Mutations in a minibinder designed against a bacterial PadR family regulator

A glutamate stood out at the end of a largely hydrophobic helical stretch of the target, a bacterial transcriptional regulator of the PadR family. The starting design was a 69-residue minibinder with two helices joined by a loop. All structures were modeled, and every statement about binding is a prediction drawn from those models rather than a measurement.

Target sequence: MTVAASRRTELLRGVLDLCLLAVISESPAYGYEMTKRLGDRGLVRVGEGSIYPLLGRLERDGLVETYRARSSNGGPPRKYYRPSQAGRVALAIGLPEWRATRDAVDAVLASARIEGAS

Starting binder: GEEEALEEIEDYARAQARRARDRRREVVKNNPNFSEEDKRIALALIKRKLRRYVEDFTEDGLEEWRENQ

Predicted complex (target, then binder):
């Protein structure tokens, strides 16, 4: 039995949720705007098809609020997301947890040796 | 067998969840920027996340165990 695969699955699932909360905490956004903001920071494989299931979960969990509005560029009204009070709290407790995990992974990887490099 | 593997996997997950809960409770309790309502929300979020962790870990762990039999 391996524990690592289960932890890796949980880690990936929680990181994207945190990223979405962080993006909409900067300012409310609709789906395309979120993918663009993520992509601008290097998360280019996260498209709209990947984030809508996550947004649905965040909404069911009460972590985001939605409203309809036109974007500054005009066009049809869009569904905008912003953090709820619970979403702001989730971000506040999630950020230090992520940083601790990042630092732990980095510490382990810093000692790694690549076999056969000689 | 499988029933014993499930019990071991779940026991491990629950132990990890209890340690994580205790750490997170202290961080929440000591956060000067949290109102009392924020603390209540944070504790509820922590409990929900750890319950989901135990469920997901156990399911994934059992699947991995089956693949290696």
């Amino acid at each position: 039995m391996t524990v690592a695969a289960s932890r890796r699955t949980e880690l990936l699932r929680g990181v994207l949720d945190l990223c979405l909360l962080a993006v909409i905490s900067e300012s409310p956004a609709y789906g395309y705007e979120m993918t663009k903001r993520l992509g601008d920071r290097g998360l280019v494989r996260v498209g709209e098809g990947s984030i809508y299931p996550l947004l649905g979960r965040l909404e069911r969990d009460g972590l985001v609020e939605t409203y309809r509005a036109r974007s500054s560029n005009g066009g049809p009204p869009r569904k905008y997301y912003r953090p709820s009070q619970a979403g702001r709290v989730a971000l506040a407790i999630g950020l230090p947890e992520w940083r601790a995990t990042r630092d732990a992974v980095d510490a382990v990887l810093a000692s790694a040796r690549i076999e056969g490099a000689s | 067998g499988e029933e014993e593997a499930l019990e071991e996997i779940e026991d491990y997950a629950r132990a990890q969840a209890r340690r994580a809960r205790d750490r997170r409770r202290e961080v929440v309790k000591n956060n000067p920027n949290f109102s009392e309502e924020d603390k209540r929300i944070a504790l509820a979020l922590i409990k929900r996340k750890l319950r989901r962790y135990v469920e997901d870990f156990t399911e994934d762990g059992l699947e991995e165990w089956r693949e290696n039999q």

The glutamate, target Glu97, initially formed salt bridges with binder Arg24 and Lys49. Binder Phe34, Ile41 and Leu45 covered the target's hydrophobic stretch from Ala86 to Ile93. Binder Asp38 hydrogen-bonded to target Gln85, while binder Arg48 and Arg52 met target Asp61. All mutations were made in the binder, and each mutant was compared with the parent sequence, the best design up to that point.

Mutant 1. Leucine in place of Ala42, glutamine in place of Leu45 and arginine in place of Glu64, all in the second helix, gave a large predicted loss. The mutant could not be placed reliably on the target. Leu45 had rested against target Val89, Ala90 and Ile93, a surface offering little to a polar amide, and Ala42 had grazed Val89 and Ile93, where leucine may have lacked room. Glu64 had no lasting contact. The three effects could not be separated.

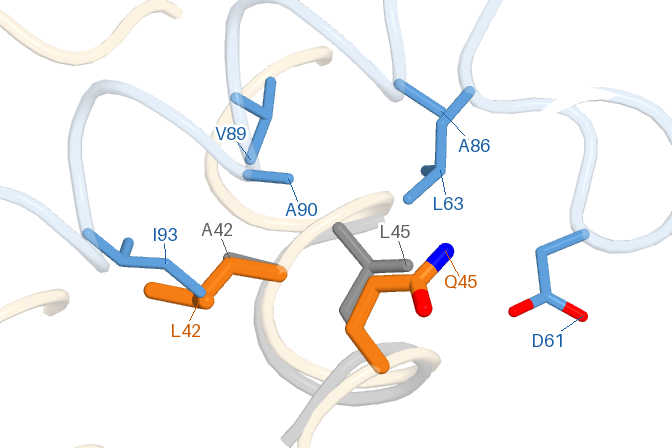
Gln45 and Leu42 overlaid on the parent's pose near target Val89, Ala90 and Ile93, with old side chains gray, new ones orange and target residues blue. Here and below, any dashes link polar atoms that lie close in one sampled model; the text follows the consensus of the predictions, so the two can differ.

Mutant 2. Glycine in place of Ala42 was predicted to stabilize the complex. Both residues only brushed target Val89 and Ile93, but Val28 in the binder's first helix now reached Ile93. Removing the methyl group may have let the binder settle closer, outweighing glycine's usual cost to a helix. This mutant became the parent sequence.

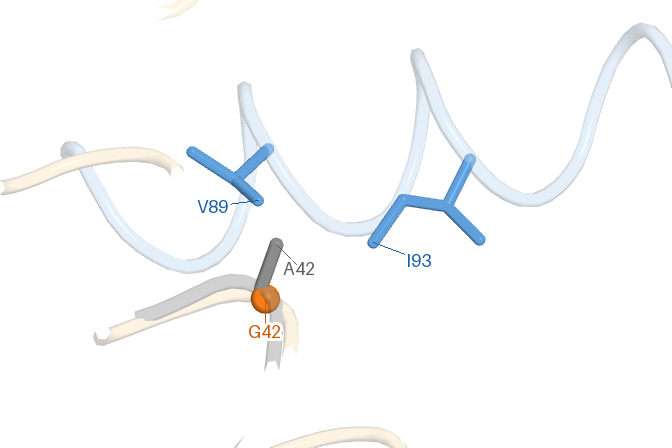
Glycine in place of Ala42, beside target Val89 and Ile93.

Mutant 3. Tyrosine in place of Phe34, with histidine in place of Tyr53, was expected to hurt badly. No dependable binding geometry emerged. From the loop, Phe34 had lain across target Val89, Ala92 and Ile93, whereas Tyr53 in the second helix had only skimmed target Glu10. An added hydroxyl could be costly on that nonpolar patch, although the histidine may also have contributed.

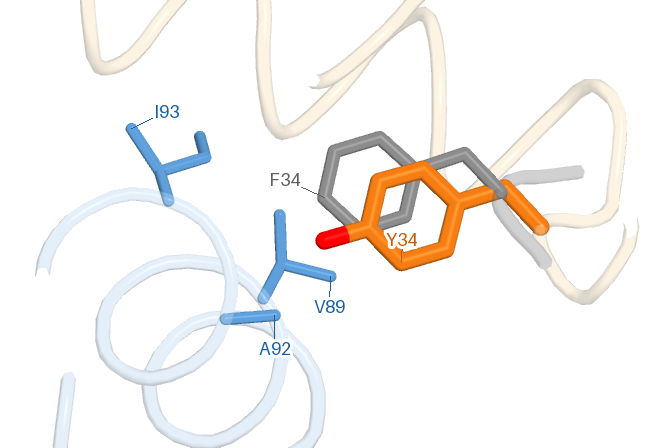
Tyrosine in place of Phe34, with target Val89, Ala92 and Ile93.

Mutant 4. Methionine in place of Arg48 was predicted to destabilize the complex severely. This second-helix arginine had leaned against target Asp61 and donated a hydrogen bond to its backbone, and without it the binder's position was uncertain. Methionine is also long and flexible, but it has neither a side-chain donor nor a positive charge, which suggested that length alone was insufficient here.

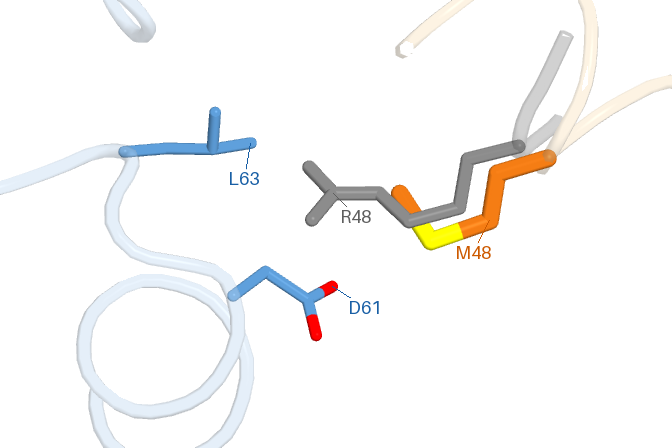
Methionine in place of Arg48, near target Asp61 and Leu63.

Mutant 5. Alanine in place of Glu7 and isoleucine in place of Val27, both in the first helix, produced a predicted gain. Position 7 stayed clear of the target. Val27 had touched only target Pro96, while the larger isoleucine also reached Ile93 and Glu97. Broader packing was a plausible explanation, though neither mutation was tested alone. Both passed into the parent sequence.

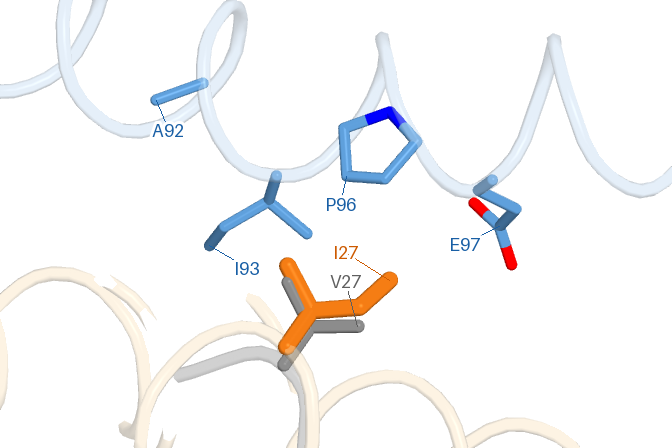
Isoleucine in place of Val27, facing target Ala92, Ile93, Pro96 and Glu97.

Mutant 6. With isoleucine in place of Val28 and phenylalanine in place of Leu45, the predicted loss was large. The model gave no trustworthy arrangement of the two chains. In the parent sequence, Val28 met target Ile93, and Leu45 fitted against target Ala86, Val89 and Ala90. Both mutations kept the hydrophobic character but added bulk, so crowding at either position may have been responsible.

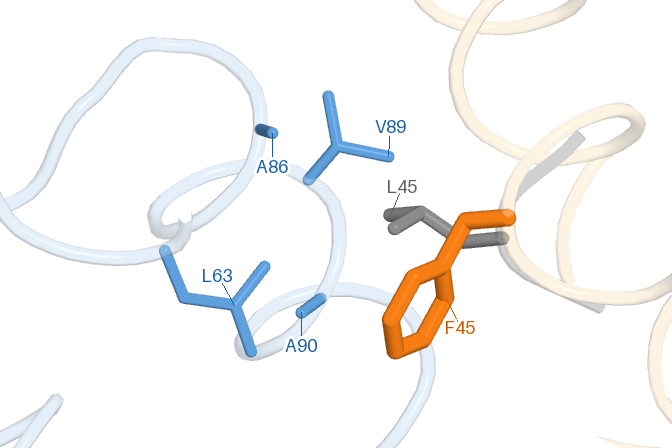
Phenylalanine in place of Leu45, overlaid on the parent's pose near target Leu63, Ala86, Val89 and Ala90.

Mutant 7. Glutamate in place of Asn33 left predicted binding essentially unchanged. Although next to Phe34 in the binder's loop, neither residue engaged the target consistently, so the new charge apparently had little to attract or repel there. The mutation was not kept.

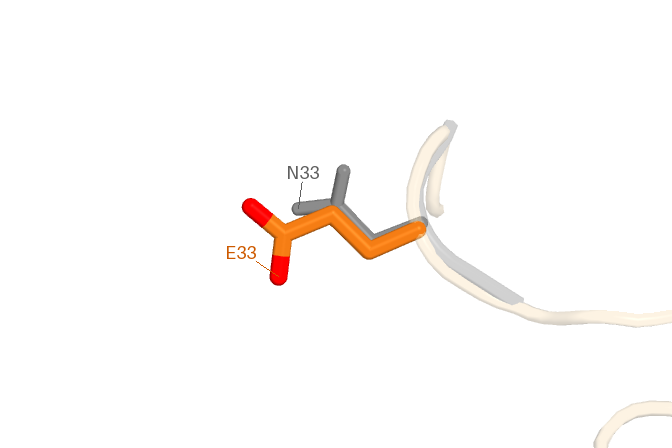
Glutamate in place of Asn33, with the parent overlaid on the new pose and no target residue close enough to draw.

Mutant 8. Histidine in place of Arg24, leucine in place of Phe34 and arginine in place of Glu37 were together expected to hurt considerably. The resulting pose was too uncertain to interpret. Arg24 had contacted target Ile93 and paired with Glu97, a salt bridge that a shorter, mostly neutral histidine would be unlikely to keep. Leucine offered less surface than Phe34 for covering target Val89, Ala92 and Ile93. Glu37 had been only marginally in touch with target Gln85. No single cause could be assigned.

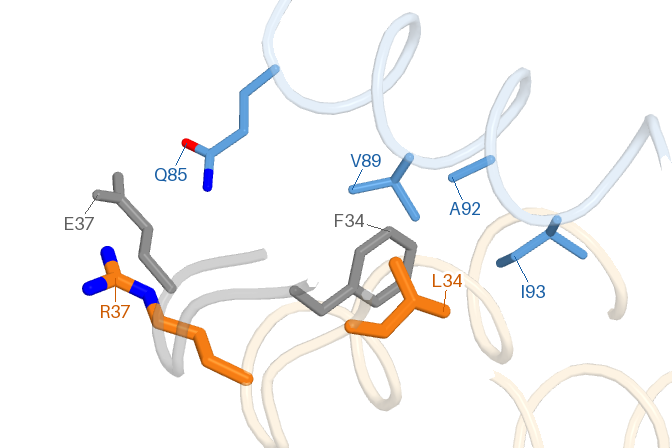
Leucine in place of Phe34 and arginine in place of Glu37, near target Gln85, Val89, Ala92 and Ile93.

Mutant 9. Arginine in place of Ala20, leucine in place of Arg24 and alanine in place of Asn68 were jointly expected to help. Leu24 gave up the salt bridge to target Glu97 and the contact with Ile93, but still lay against Glu97. One turn earlier in the first helix, Arg20 formed a new salt bridge to that glutamate, which Ala20 had not reached. Position 68 remained away from the interface. Moving the charge may have improved the pairing, but the gain belonged to the set, and all three mutations entered the parent sequence.

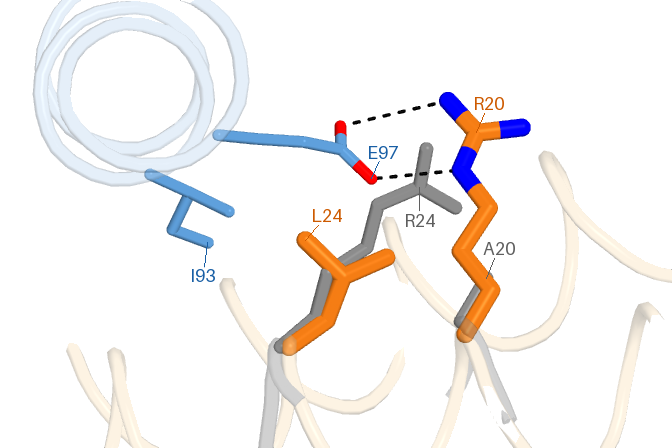
Arg20 and Leu24 near target Ile93 and Glu97, with the parent overlaid on the new pose.

Mutant 10. A predicted loss followed from isoleucine in place of Phe34 and arginine in place of Phe57. Ile34 kept the contact with target Ala92 but not those with Val89 and Ile93. In the second helix, Phe57 had made no regular contact, whereas Arg57 brought a positive charge near target Arg7. Reduced packing, repulsion or both probably outweighed a new hydrogen bond from binder Asn31 to the backbone of target Ala92.

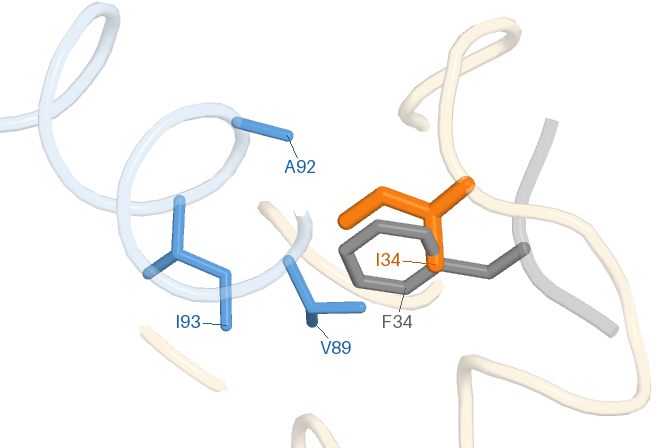
Isoleucine in place of Phe34, alongside target Val89, Ala92 and Ile93.

Mutant 11. Aspartate in place of Val28, alanine in place of Arg52 and aspartate in place of Glu67 were predicted to destabilize the complex greatly. No well-defined complex was obtained. Asp28 put a charge where valine had met hydrophobic target Ile93, and Ala52 could not preserve the salt bridge to target Asp61. Either might explain the result, while Glu67 had made only a glancing contact with target Thr2.

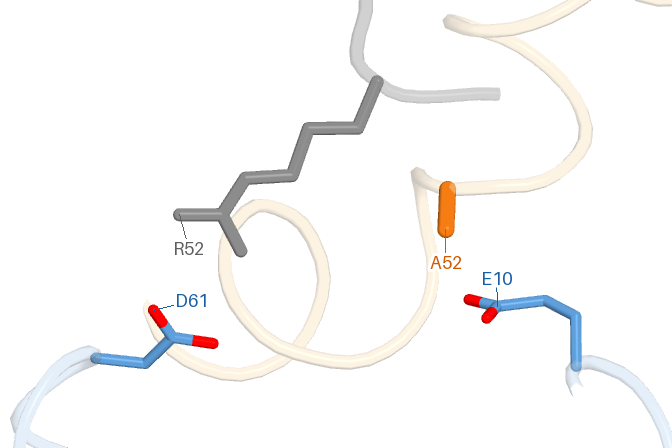
Alanine in place of Arg52, overlaid on the parent's pose near target Glu10 and Asp61.

Mutant 12. Glutamine in place of Glu37 and isoleucine in place of Glu63 were expected to make little difference. Gln37 grazed target Gln85 just as the glutamate had, suggesting that charge mattered little there. Ile63, late in the second helix, added a contact with target Val3 without any evident net benefit. The parent sequence was retained.

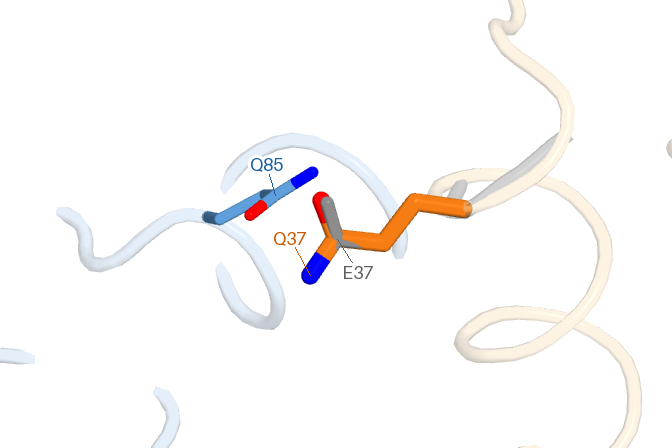
Glutamine in place of Glu37, next to target Gln85.

Mutant 13. Tyrosine in place of Leu24, glutamate in place of Asp38 and alanine in place of Gly42 brought a large predicted loss. Tyr24 hydrogen-bonded to target Glu97, and binder Lys49 replaced Arg20 as that glutamate's salt-bridge partner. The longer Glu38 still touched target Val89 but lost the hydrogen bond to Gln85. Ala42 contacted the target as lightly as glycine had, yet binder Val28 parted from target Ile93, reversing the change seen in mutant 2. Binder Ile27 also left target Pro96, while binder Ile46 gained Ile93. The binder appeared to have shifted into a poorer fit, with no one mutation isolated as the cause.

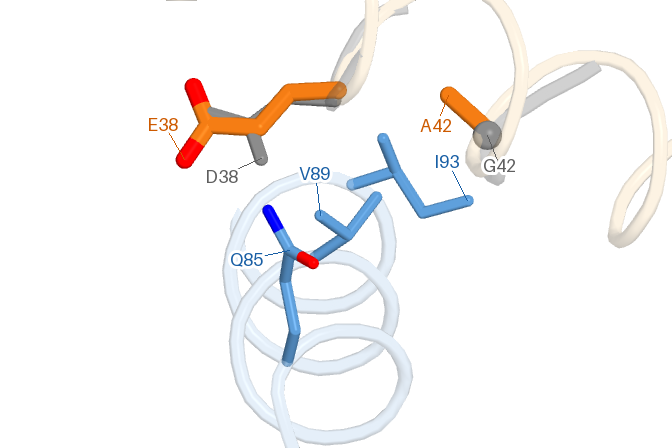
Glutamate in place of Asp38 and alanine in place of Gly42, near target Gln85, Val89 and Ile93.

Mutant 14. Isoleucine in place of Arg20, combined with aspartate in place of Ile41, was expected to hurt severely. The binder found no convincing position. Ile20 could not form the salt bridge to target Glu97, and Asp41 introduced a carboxylate where isoleucine had nestled against target Gln85, Ala86 and Val89. Both the lost ion pair and the cost of burying a charge were plausible causes.

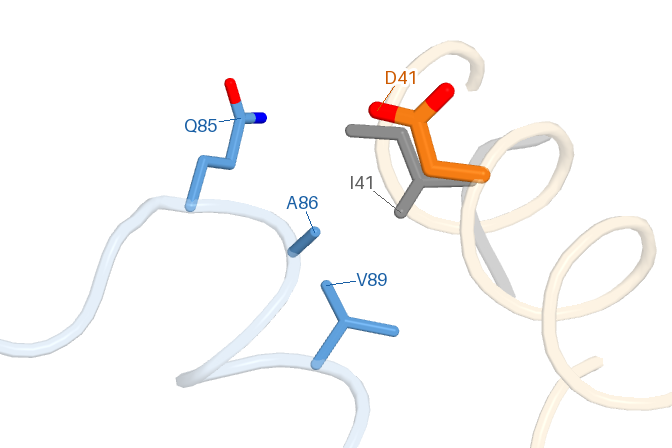
Aspartate in place of Ile41, overlaid on the parent's pose by target Gln85, Ala86 and Val89.

Mutant 15. Tryptophan in place of Phe57 and alanine in place of Glu64 were predicted to destabilize the complex. Neither second-helix position held a persistent contact with the target before or after, so the contacts did not explain the loss.

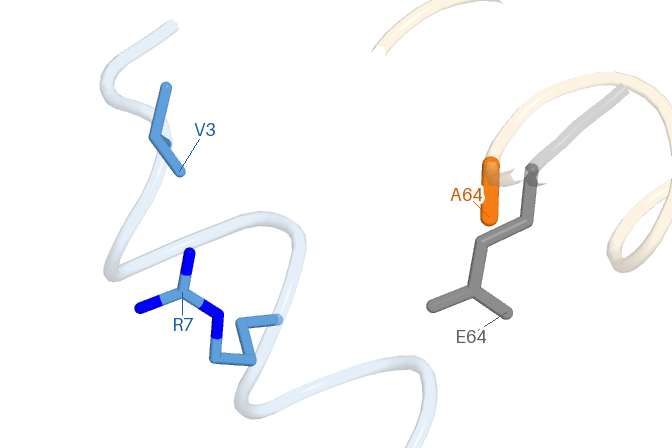
Alanine in place of Glu64, with target Val3 and Arg7.

Mutant 16. For leucine in place of Asp38, the predicted loss was large. Leucine lay against target Gln85 and Val89 but could not reproduce the aspartate's hydrogen bond to Gln85. Glu38 had lost the same bond in mutant 13, so this position seemed to need both polarity and a short reach.

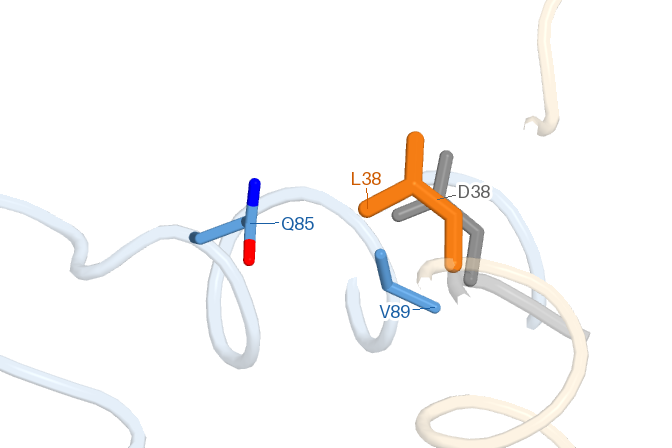
Leucine in place of Asp38, against target Gln85 and Val89.

The best design overall was mutant 9, which carried Ala7, Arg20, Leu24, Ile27, Gly42 and Ala68. It was predicted to bind far better than the starting design, and its interface was modeled with confidence.

Final binder: GEEEALAEIEDYARAQARRRRDRLREIVKNNPNFSEEDKRIGLALIKRKLRRYVEDFTEDGLEEWREAQ

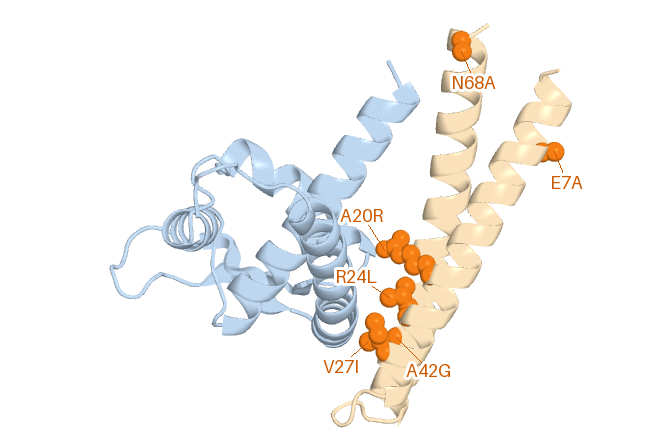
The whole final complex, with the target pale blue, the binder pale orange and side chains that differ from the start as orange spheres.

The predictions favored a close-fitting hydrophobic center with specific polar contacts around it. At the center, binder Phe34, Ile41 and Leu45 covered target Ala86, Val89, Ala90, Ala92 and Ile93, while binder Ile27 and Val28 met target Ile93 and Ile27 extended to Pro96. Glycine was preferred to alanine at binder position 42. Around the edge, the models favored a short hydrogen-bonding aspartate at binder position 38 for target Gln85, arginines at 48 and 52 for target Asp61, and Arg20 with Leu24 for target Glu97. Single mutations supported the choices at 38, 42 and 48; the others rested on contacts and combined mutations.

The predictions argued against nonpolar replacements for binder Asp38 or Arg48 and, less directly, against replacing Phe34, adding charge or bulk to the hydrophobic center, or placing a positive charge near target Arg7. Changes at binder positions 33, 37 and 63 offered no evident predicted benefit.